Substitutions in a nanobody against methionine sulfoxide reductase B1

The target is chloroplastic peptide methionine sulfoxide reductase B1 from Arabidopsis thaliana.

Target sequence: EAEKNEFASLSENEWKKRLTPEQYYITRQKGTERAFTGEYWNSKTPGVYNCVCCDTPLFDSSTKFDSGTGWPSYYQPIGNNVKTKLDLSIIFMPRQEVVCAVCNAHLGHVFDDGPRPTGKRYCLNSAALKLNALEKTRD

Starting nanobody, numbered sequentially like the target: EVQLVESGGGLVQPGRSLTLSCAASGFTFRRFIMGWYRQAPGKQRELVAAILRSITGYADSVKGRFTISRDNAKNSIYLQMNSLRPEDTALYYCAAFDPGGEVAYWGQGTQVTVSS

Computed backbone of the complex, before any changes:
Amino acid sequence: EAEKNEFASLSENEWKKRLTPEQYYITRQKGTERAFTGEYWNSKTPGVYNCVCCDTPLFDSSTKFDSGTGWPSYYQPIGNNVKTKLDLSIIFMPRQEVVCAVCNAHLGHVFDDGPRPTGKRYCLNSAALKLNALEKTRD
Amino acid sequence: EVQLVESGGGLVQPGRSLTLSCAASGFTFRRFIMGWYRQAPGKQRELVAAILRSITGYADSVKGRFTISRDNAKNSIYLQMNSLRPEDTALYYCAAFDPGGEVAYWGQGTQVTVSS
């Protein structure tokens, strides 16, 4: 709940201190990184993508796919750790914004043109994510 | 390399029609919101029409006269412009939107001049 959530009460100035200017712009001001420039659009590294703001696990790499768009794309989030909201940034065409369920960080948008099993394409900003790569083990 | 290449502009008389085309390459075309902007001399660039799959939107100034369409097999969008008026005179740009609603890629533009 919001009152028990340590991130719900953080001010914008507190977020600016925690985040780089790019991370703040993307997650707190609903920015979008330029296609094909982010860290993760073509990454195939196994692991879990966490919210860069609050470290909540958001997407497992096993759901990542190459959408051909230049942004990292996933067909399913982890549990209920993201939320969607109506977005009217293009005044003529509503879309579904994707936010972190814990800290409301803007992550990107979701579309209905994704692969099975979900049919969803969660099209996100690399700057909103932090990959926790799977550790390799020795024999 | 992303490319958007417009064609179909020209000089036409008021009341006539024109069709603009835009051919796209370098990205997965069917997944992008695509649109047409125009810029008249001395004015700001304005959104004319946008399309995602079959869902379309239009500026009020062109509703009922212009129709945007797309052909995913040809990686192309079109703008059918009917009942053209002198105020439609502008440089028309094809655009591909990022998910946030800003333009990720612009074409070079094609000139439409409506004059008697």

Every structure here is predicted, and every binding outcome is computed from those structures rather than measured.

1. Problem: Is A59F/F97M predicted to be a better binder, a worse one, or equivalent? Solution: Worse. In the binder's CDR2 loop, Phe59 rests against target Phe92, which alanine only grazes, but in CDR3, Met97 loses most of phenylalanine's contact with target Ile90. The loss may outweigh the gain, and the starting design remains the running best.

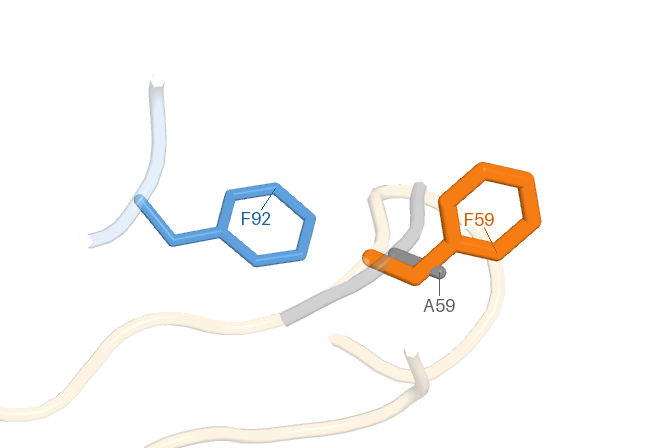
A59F beside target Phe92, with the old side chain gray, the new one orange and target residues blue. Each close-up shows one of several predicted models, with close polar atoms joined by dashes; the text counts only contacts that most of the models share.

2. Problem: What happens to predicted affinity with R31Q/I55Y? Solution: It holds steady, and neither substitution is kept. Binder Gln31 gives up target Ser67 and Thr69 but meets Asp113 and removes a positive charge beside Arg121, which may compensate. Binder Tyr55 and Thr28 lose their packing against target Met93 and Gly68, respectively.

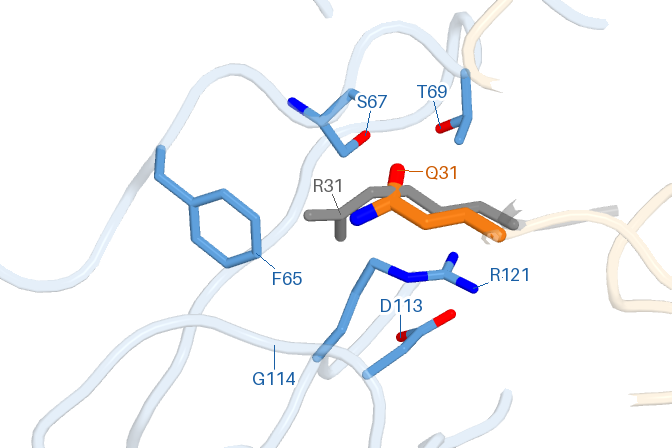
R31Q among target Ser67, Thr69, Asp113 and Arg121.

3. Problem: Does D98P/P99D improve predicted binding? Solution: No, it is a large regression, with no reliable pose. In the running best, Asp98 lies against target Thr32 and Trp71, and Pro99 occupies a pocket lined by target Trp71, His109, Phe111 and Cys123. Burying a charge there may be costly, and moving the proline may distort CDR3.

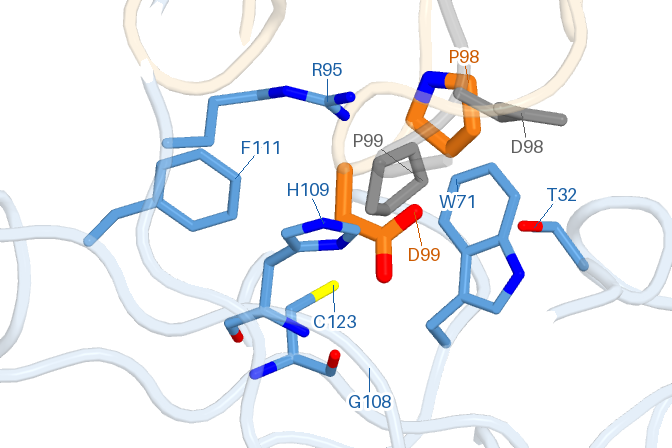
D98P/P99D with target Thr32, Trp71, His109, Phe111 and Cys123.

4. Problem: Where does A59I/G101T land relative to the running best? Solution: Far below it in predicted binding. Binder Ala59 only brushes target Phe92, as binder Gly101 does target Ile90 and Arg95. The candidate cannot be placed with confidence, and those faint contacts do not explain why.

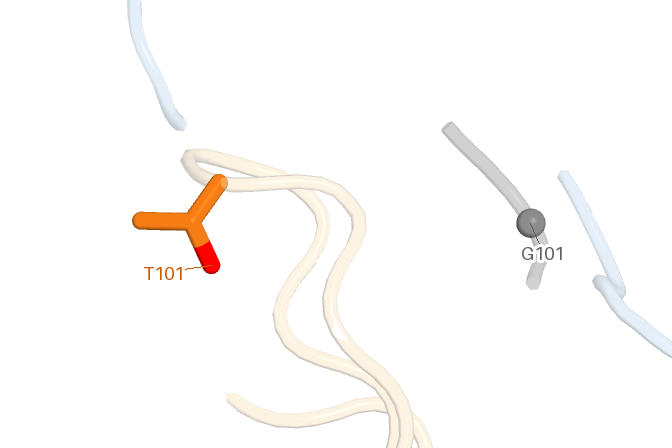
G101T, with the old binder laid onto the new pose.

5. Problem: Should we expect T28A to boost binding? Solution: No, a decline is predicted, with some doubt. In CDR1, Ala28 keeps its packing and main-chain hydrogen bond with target Gly68, but lacks the hydroxyl that bonds to the backbone of Ser67 and Gly68. Those bonds may help in this particular design, and threonine stays.

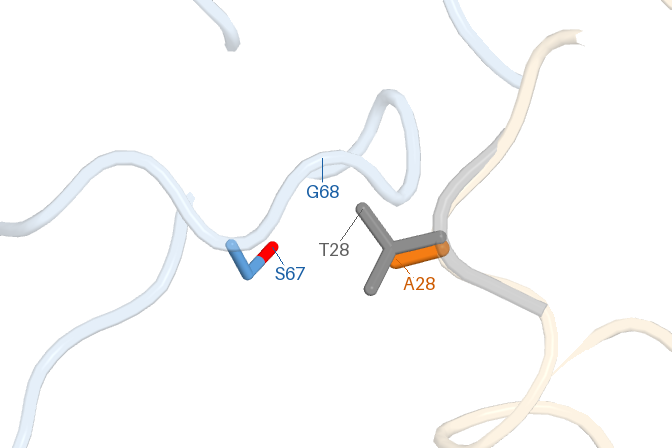
T28A beside target Ser67 and Gly68.

6. Problem: Is F32Y predicted to be better, worse, or equivalent? Solution: Far worse. Binder Phe32 sits against target Thr69 and Trp71, whereas the tyrosine candidate has no dependable pose. The interface as it stands may not accommodate the added hydroxyl.

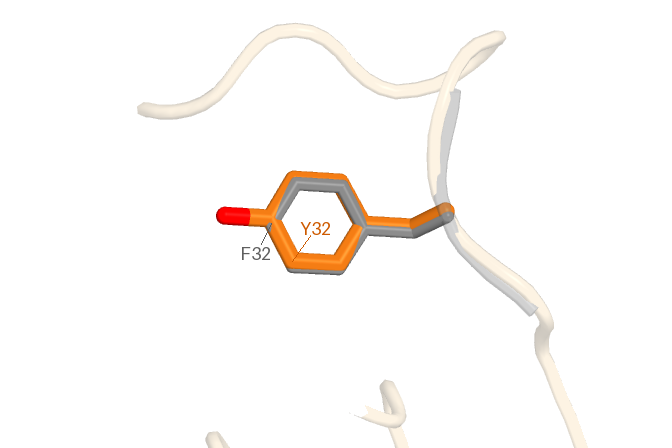
F32Y, with the old binder superimposed on the new pose.

7. Problem: What happens to modelled affinity with R31G/R53G? Solution: It holds steady, and the pair is set aside. Binder Gly31 retains only a backbone hydrogen bond to target Arg121. Binder Gly53 loses a hydrogen bond to target Asp112 and a salt bridge to Asp113, and binder Thr28 loses its hydrogen bonds too. Relief of repulsion from Arg121 may offset these losses.

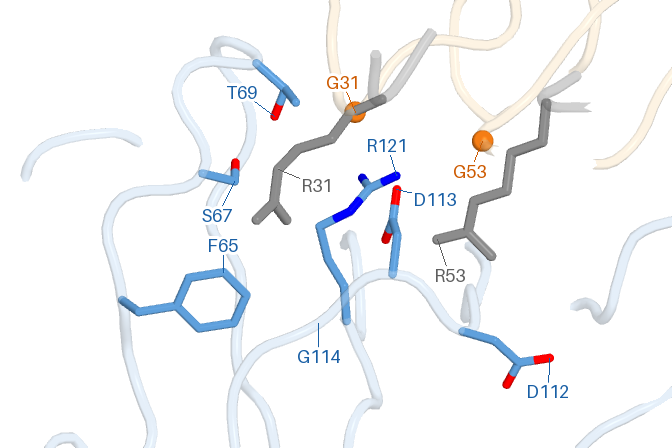
R31G/R53G with target Ser67, Asp112, Asp113 and Arg121.

8. Problem: Does D98H improve predicted binding? Solution: No, it is neither better nor worse, so aspartate stays. Binder His98 keeps target Thr32 and Trp71 and reaches Arg34, but neighboring Pro99 loses its packing against target His109 and Phe111. The changes may cancel.

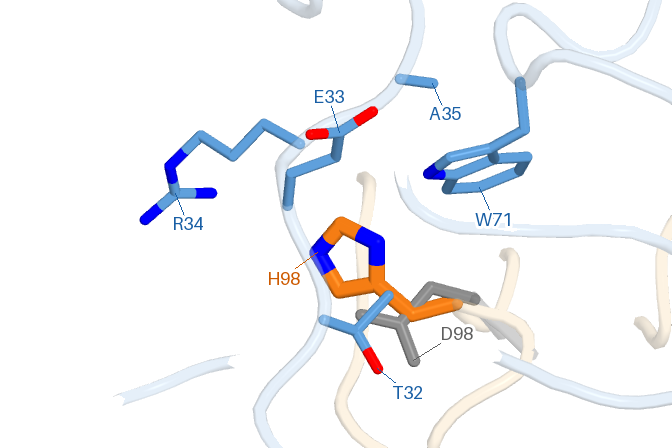
D98H near target Thr32, Arg34 and Trp71.

9. Problem: Where does R31Y land relative to the running best? Solution: Far above it in predicted binding, and it is carried forward. Binder Tyr31 loses arginine's hydrogen bond to target Ser67, yet still lies against Ser67, Thr69 and Arg121 and adds Asp113. A neutral ring probably covers this patch without repelling Arg121. Glutamine and glycine, in their paired candidates, also remove the charge but cover less.

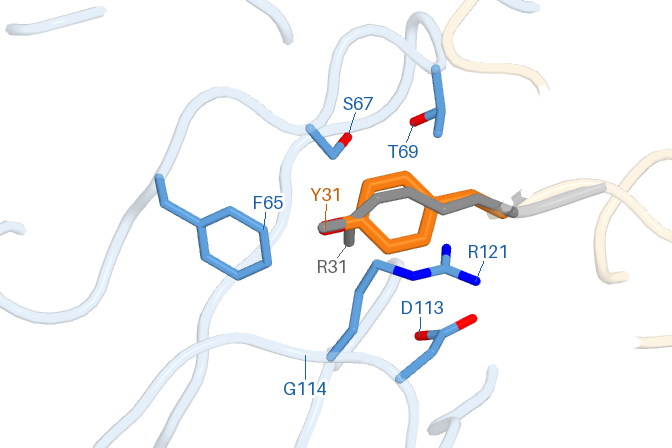
R31Y among target Ser67, Thr69, Asp113 and Arg121.

10. Problem: Should we expect Y31W/D98L to boost binding? Solution: No, expect a steep decline, with no trustworthy pose. Tryptophan may be too bulky for tyrosine's place beside target Arg121, or leucine may unsettle CDR3 beside target Thr32 and Trp71. The two effects cannot be separated.

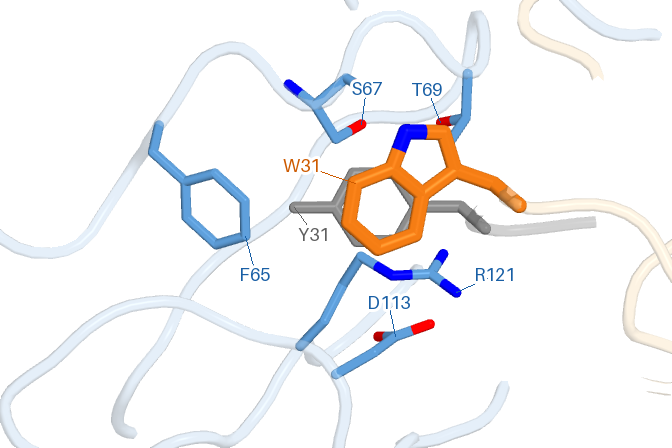
Y31W with target Phe65, Ser67, Thr69, Asp113 and Arg121.

11. Problem: Is I33E/P99M predicted to be better, worse, or equivalent? Solution: Better, and both join the running best. Binder Glu33 turns simple contact with target Arg95 into a salt bridge. Binder Met99 preserves proline's backbone hydrogen bonds and its contacts with target Trp71, Phe111 and Cys123, while reaching Thr32, Gly108, Leu124 and Asn125. Charge pairing, a fuller pocket, or both could be responsible.

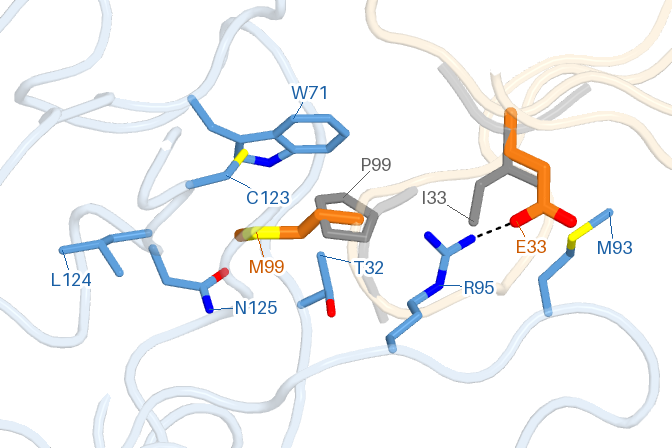
I33E/P99M with target Trp71, Met93, Arg95, Cys123 and Asn125.

12. Problem: What happens to predicted affinity with G57I/Y58N? Solution: It holds steady, and neither is adopted. Binder Ile57 settles against target Phe92, while Asn58 loses tyrosine's light touch there. Elsewhere, binder Leu52 replaces Ile55 against target Met93, so CDR2 seems mostly to trade contacts.

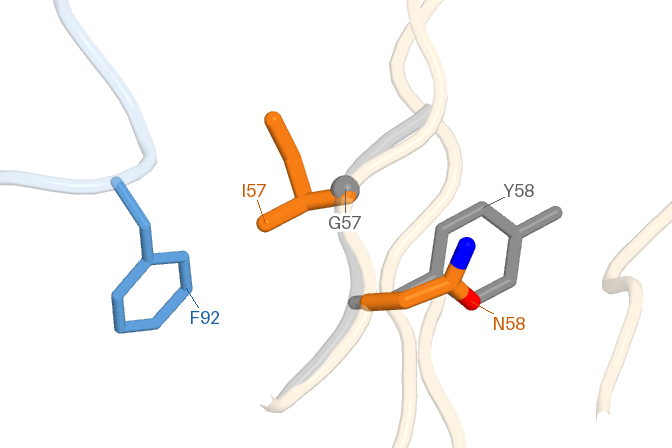
G57I/Y58N beside target Phe92.

13. Problem: Does F32Y/R53N improve predicted binding? Solution: Yes, and both are carried forward. Binder Tyr32 keeps the ring against target Thr69 and Trp71 and adds a hydrogen bond to the Thr69 backbone. Binder Asn53 loses the bond to target Asp112 and scarcely reaches Asp113. Since F32Y alone fares badly in candidate 6, its effect apparently depends on Asn53 or on the substitutions adopted in between.

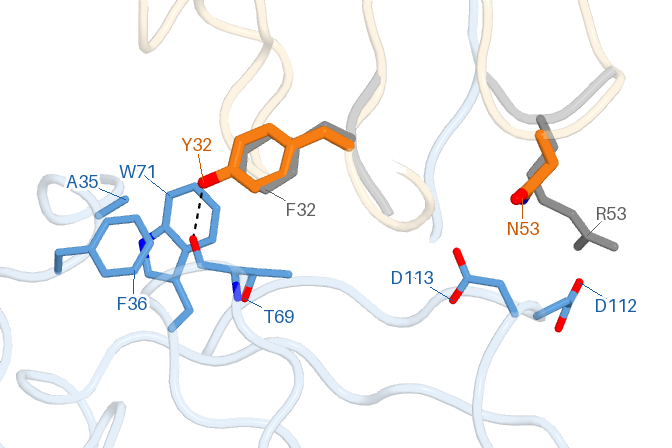
F32Y/R53N with target Thr69, Trp71, Asp112 and Asp113.

14. Problem: Where does L52S/I55R land relative to the running best? Solution: Below it in predicted binding. Binder Ser52 touches target Met93 instead of Phe111, and binder Arg55 maintains contact with Met93. Removing leucine from the hydrophobic Phe111 ring may be the cost, though binder Phe27 also loses target Phe36.

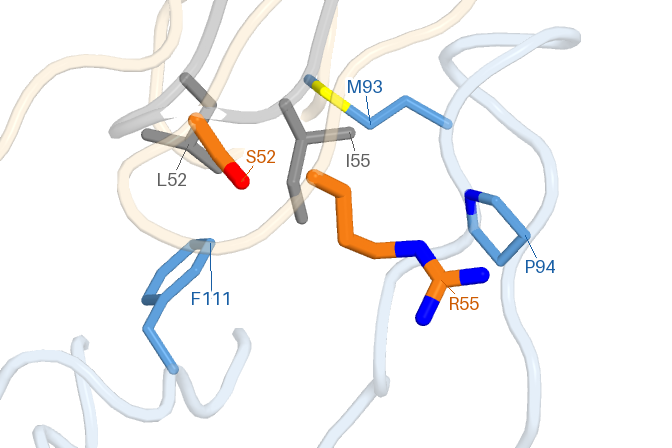
L52S/I55R near target Met93, Pro94 and Phe111.

15. Problem: Should we expect N53A/M99E to boost binding? Solution: No, expect a decline. Binder Ala53 loses only a faint contact with target Asp113. Binder Glu99 forms hydrogen bonds to target Thr32, His109 and Asn125 but gives up Phe111 and Leu124. The new bonds probably fail to repay the burial of a charge.

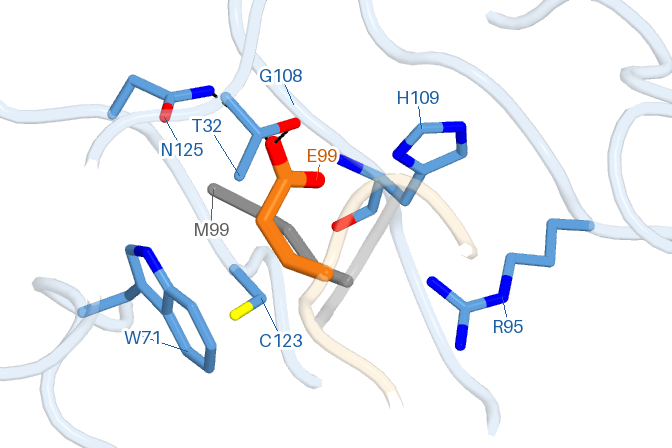
M99E among target Thr32, Trp71, His109 and Asn125.

16. Problem: Is T28A predicted to be better, worse, or equivalent in this running best? Solution: Equivalent, and threonine is retained. Binder Ala28 loses the hydrogen bond to target Ser67 but keeps its packing and main-chain bond with Gly68, which appear sufficient here.

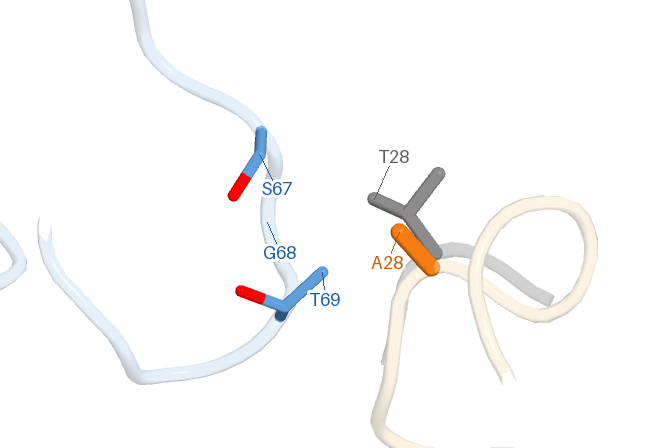
T28A with target Ser67, Gly68 and Thr69.

17. Problem: What happens to computed affinity with I55R/F97L? Solution: It rises slightly, making this the running best. Binder Arg55 lies along target Met93 and hydrogen-bonds to the Pro94 backbone, while binder Leu97 only skims target Ile90 and Arg95. Binder Leu47, Ala50 and Asn53 gain contacts with target Ile90, Met93 and Asp113, respectively. Neither substitution is isolated, but the result suggests that Ser52 is the liability in candidate 14.

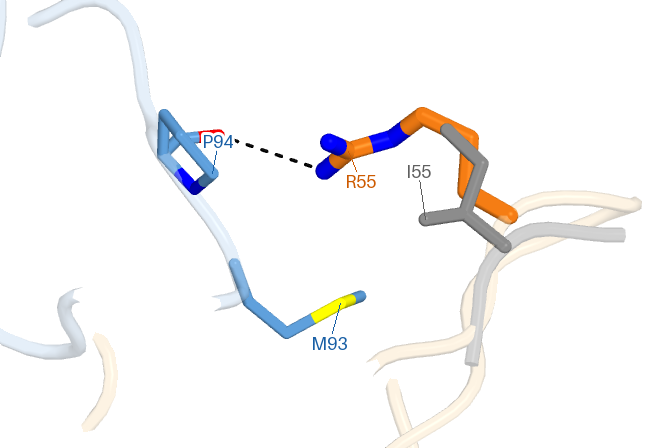
I55R beside target Met93 and Pro94.

18. Problem: Does L97F/G100A improve predicted binding? Solution: No, it is about the same, and neither is kept. Binder Phe97 makes no lasting contact, and Ala100 gains a backbone hydrogen bond to target Arg95. Lost packing against target Phe65, Ile90 and Met93 may balance that bond.

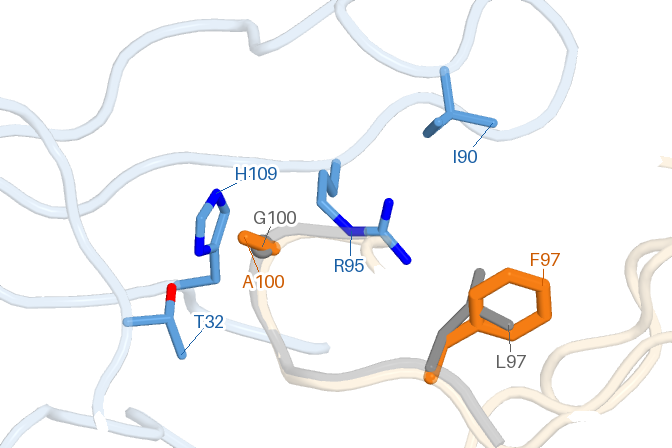
L97F/G100A with target Thr32, Ile90, Arg95 and His109.

19. Problem: Where does T28A land relative to the present running best? Solution: On par in predicted binding, so threonine stays. Binder Ala28 loses the side-chain bonds to target Ser67 and Gly68 but holds the main-chain bond to Gly68. The hydroxyl again seems dispensable.

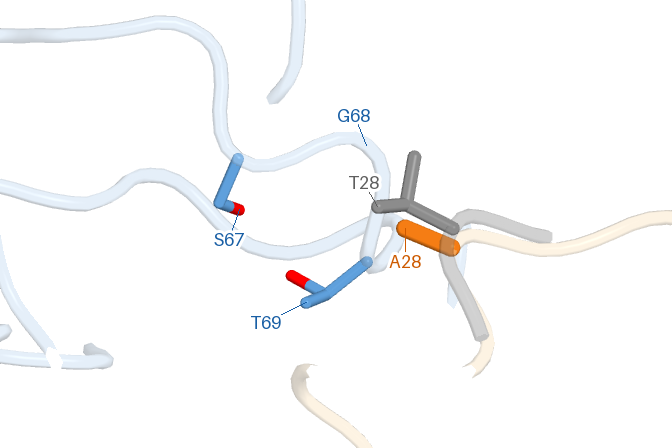
T28A near target Ser67, Gly68 and Thr69.

The overall best is candidate 17, which carries R31Y/F32Y/I33E/R53N/I55R/F97L/P99M. Its interface is confidently modelled, and it is predicted to bind far better than the start.

Final sequence: EVQLVESGGGLVQPGRSLTLSCAASGFTFRYYEMGWYRQAPGKQRELVAAILNSRTGYADSVKGRFTISRDNAKNSIYLQMNSLRPEDTALYYCAALDMGGEVAYWGQGTQVTVSS

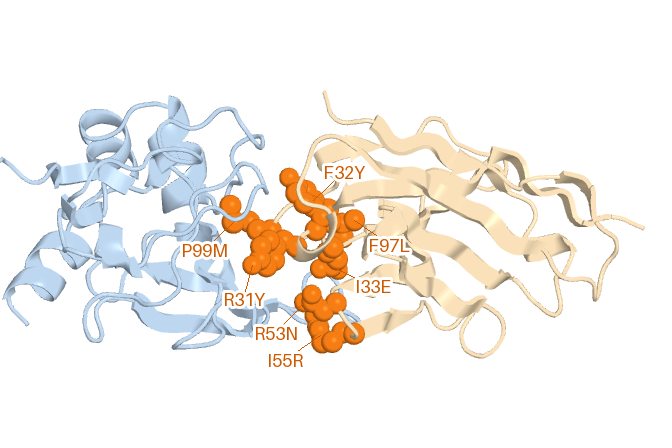
The whole final complex, target pale blue and binder pale orange, with side chains that differ from the start as orange spheres.

What, then, does this target want? The predictions most clearly favor tyrosine at binder position 31, a neutral ring covering the patch around target Arg121. They also favor the jointly introduced Met99 and Glu33: a long, uncharged side chain in the target's Trp71 pocket and an acid facing its Arg95. Support appears to come from hydrophobic binder Leu52 against target Phe111 and from binder Arg55 reaching past target Met93 to Pro94. Binder position 32 supplies a ring against target Thr69 and Trp71, with tyrosine favored only in the later setting that includes Asn53. By then, main-chain contact seems enough at binder position 28.

The predictions discourage a positive charge at binder position 31. With less certainty, because each comes paired with another substitution, they also argue against tryptophan at 31, serine at 52 and an acid at 99, even one that adds hydrogen bonds.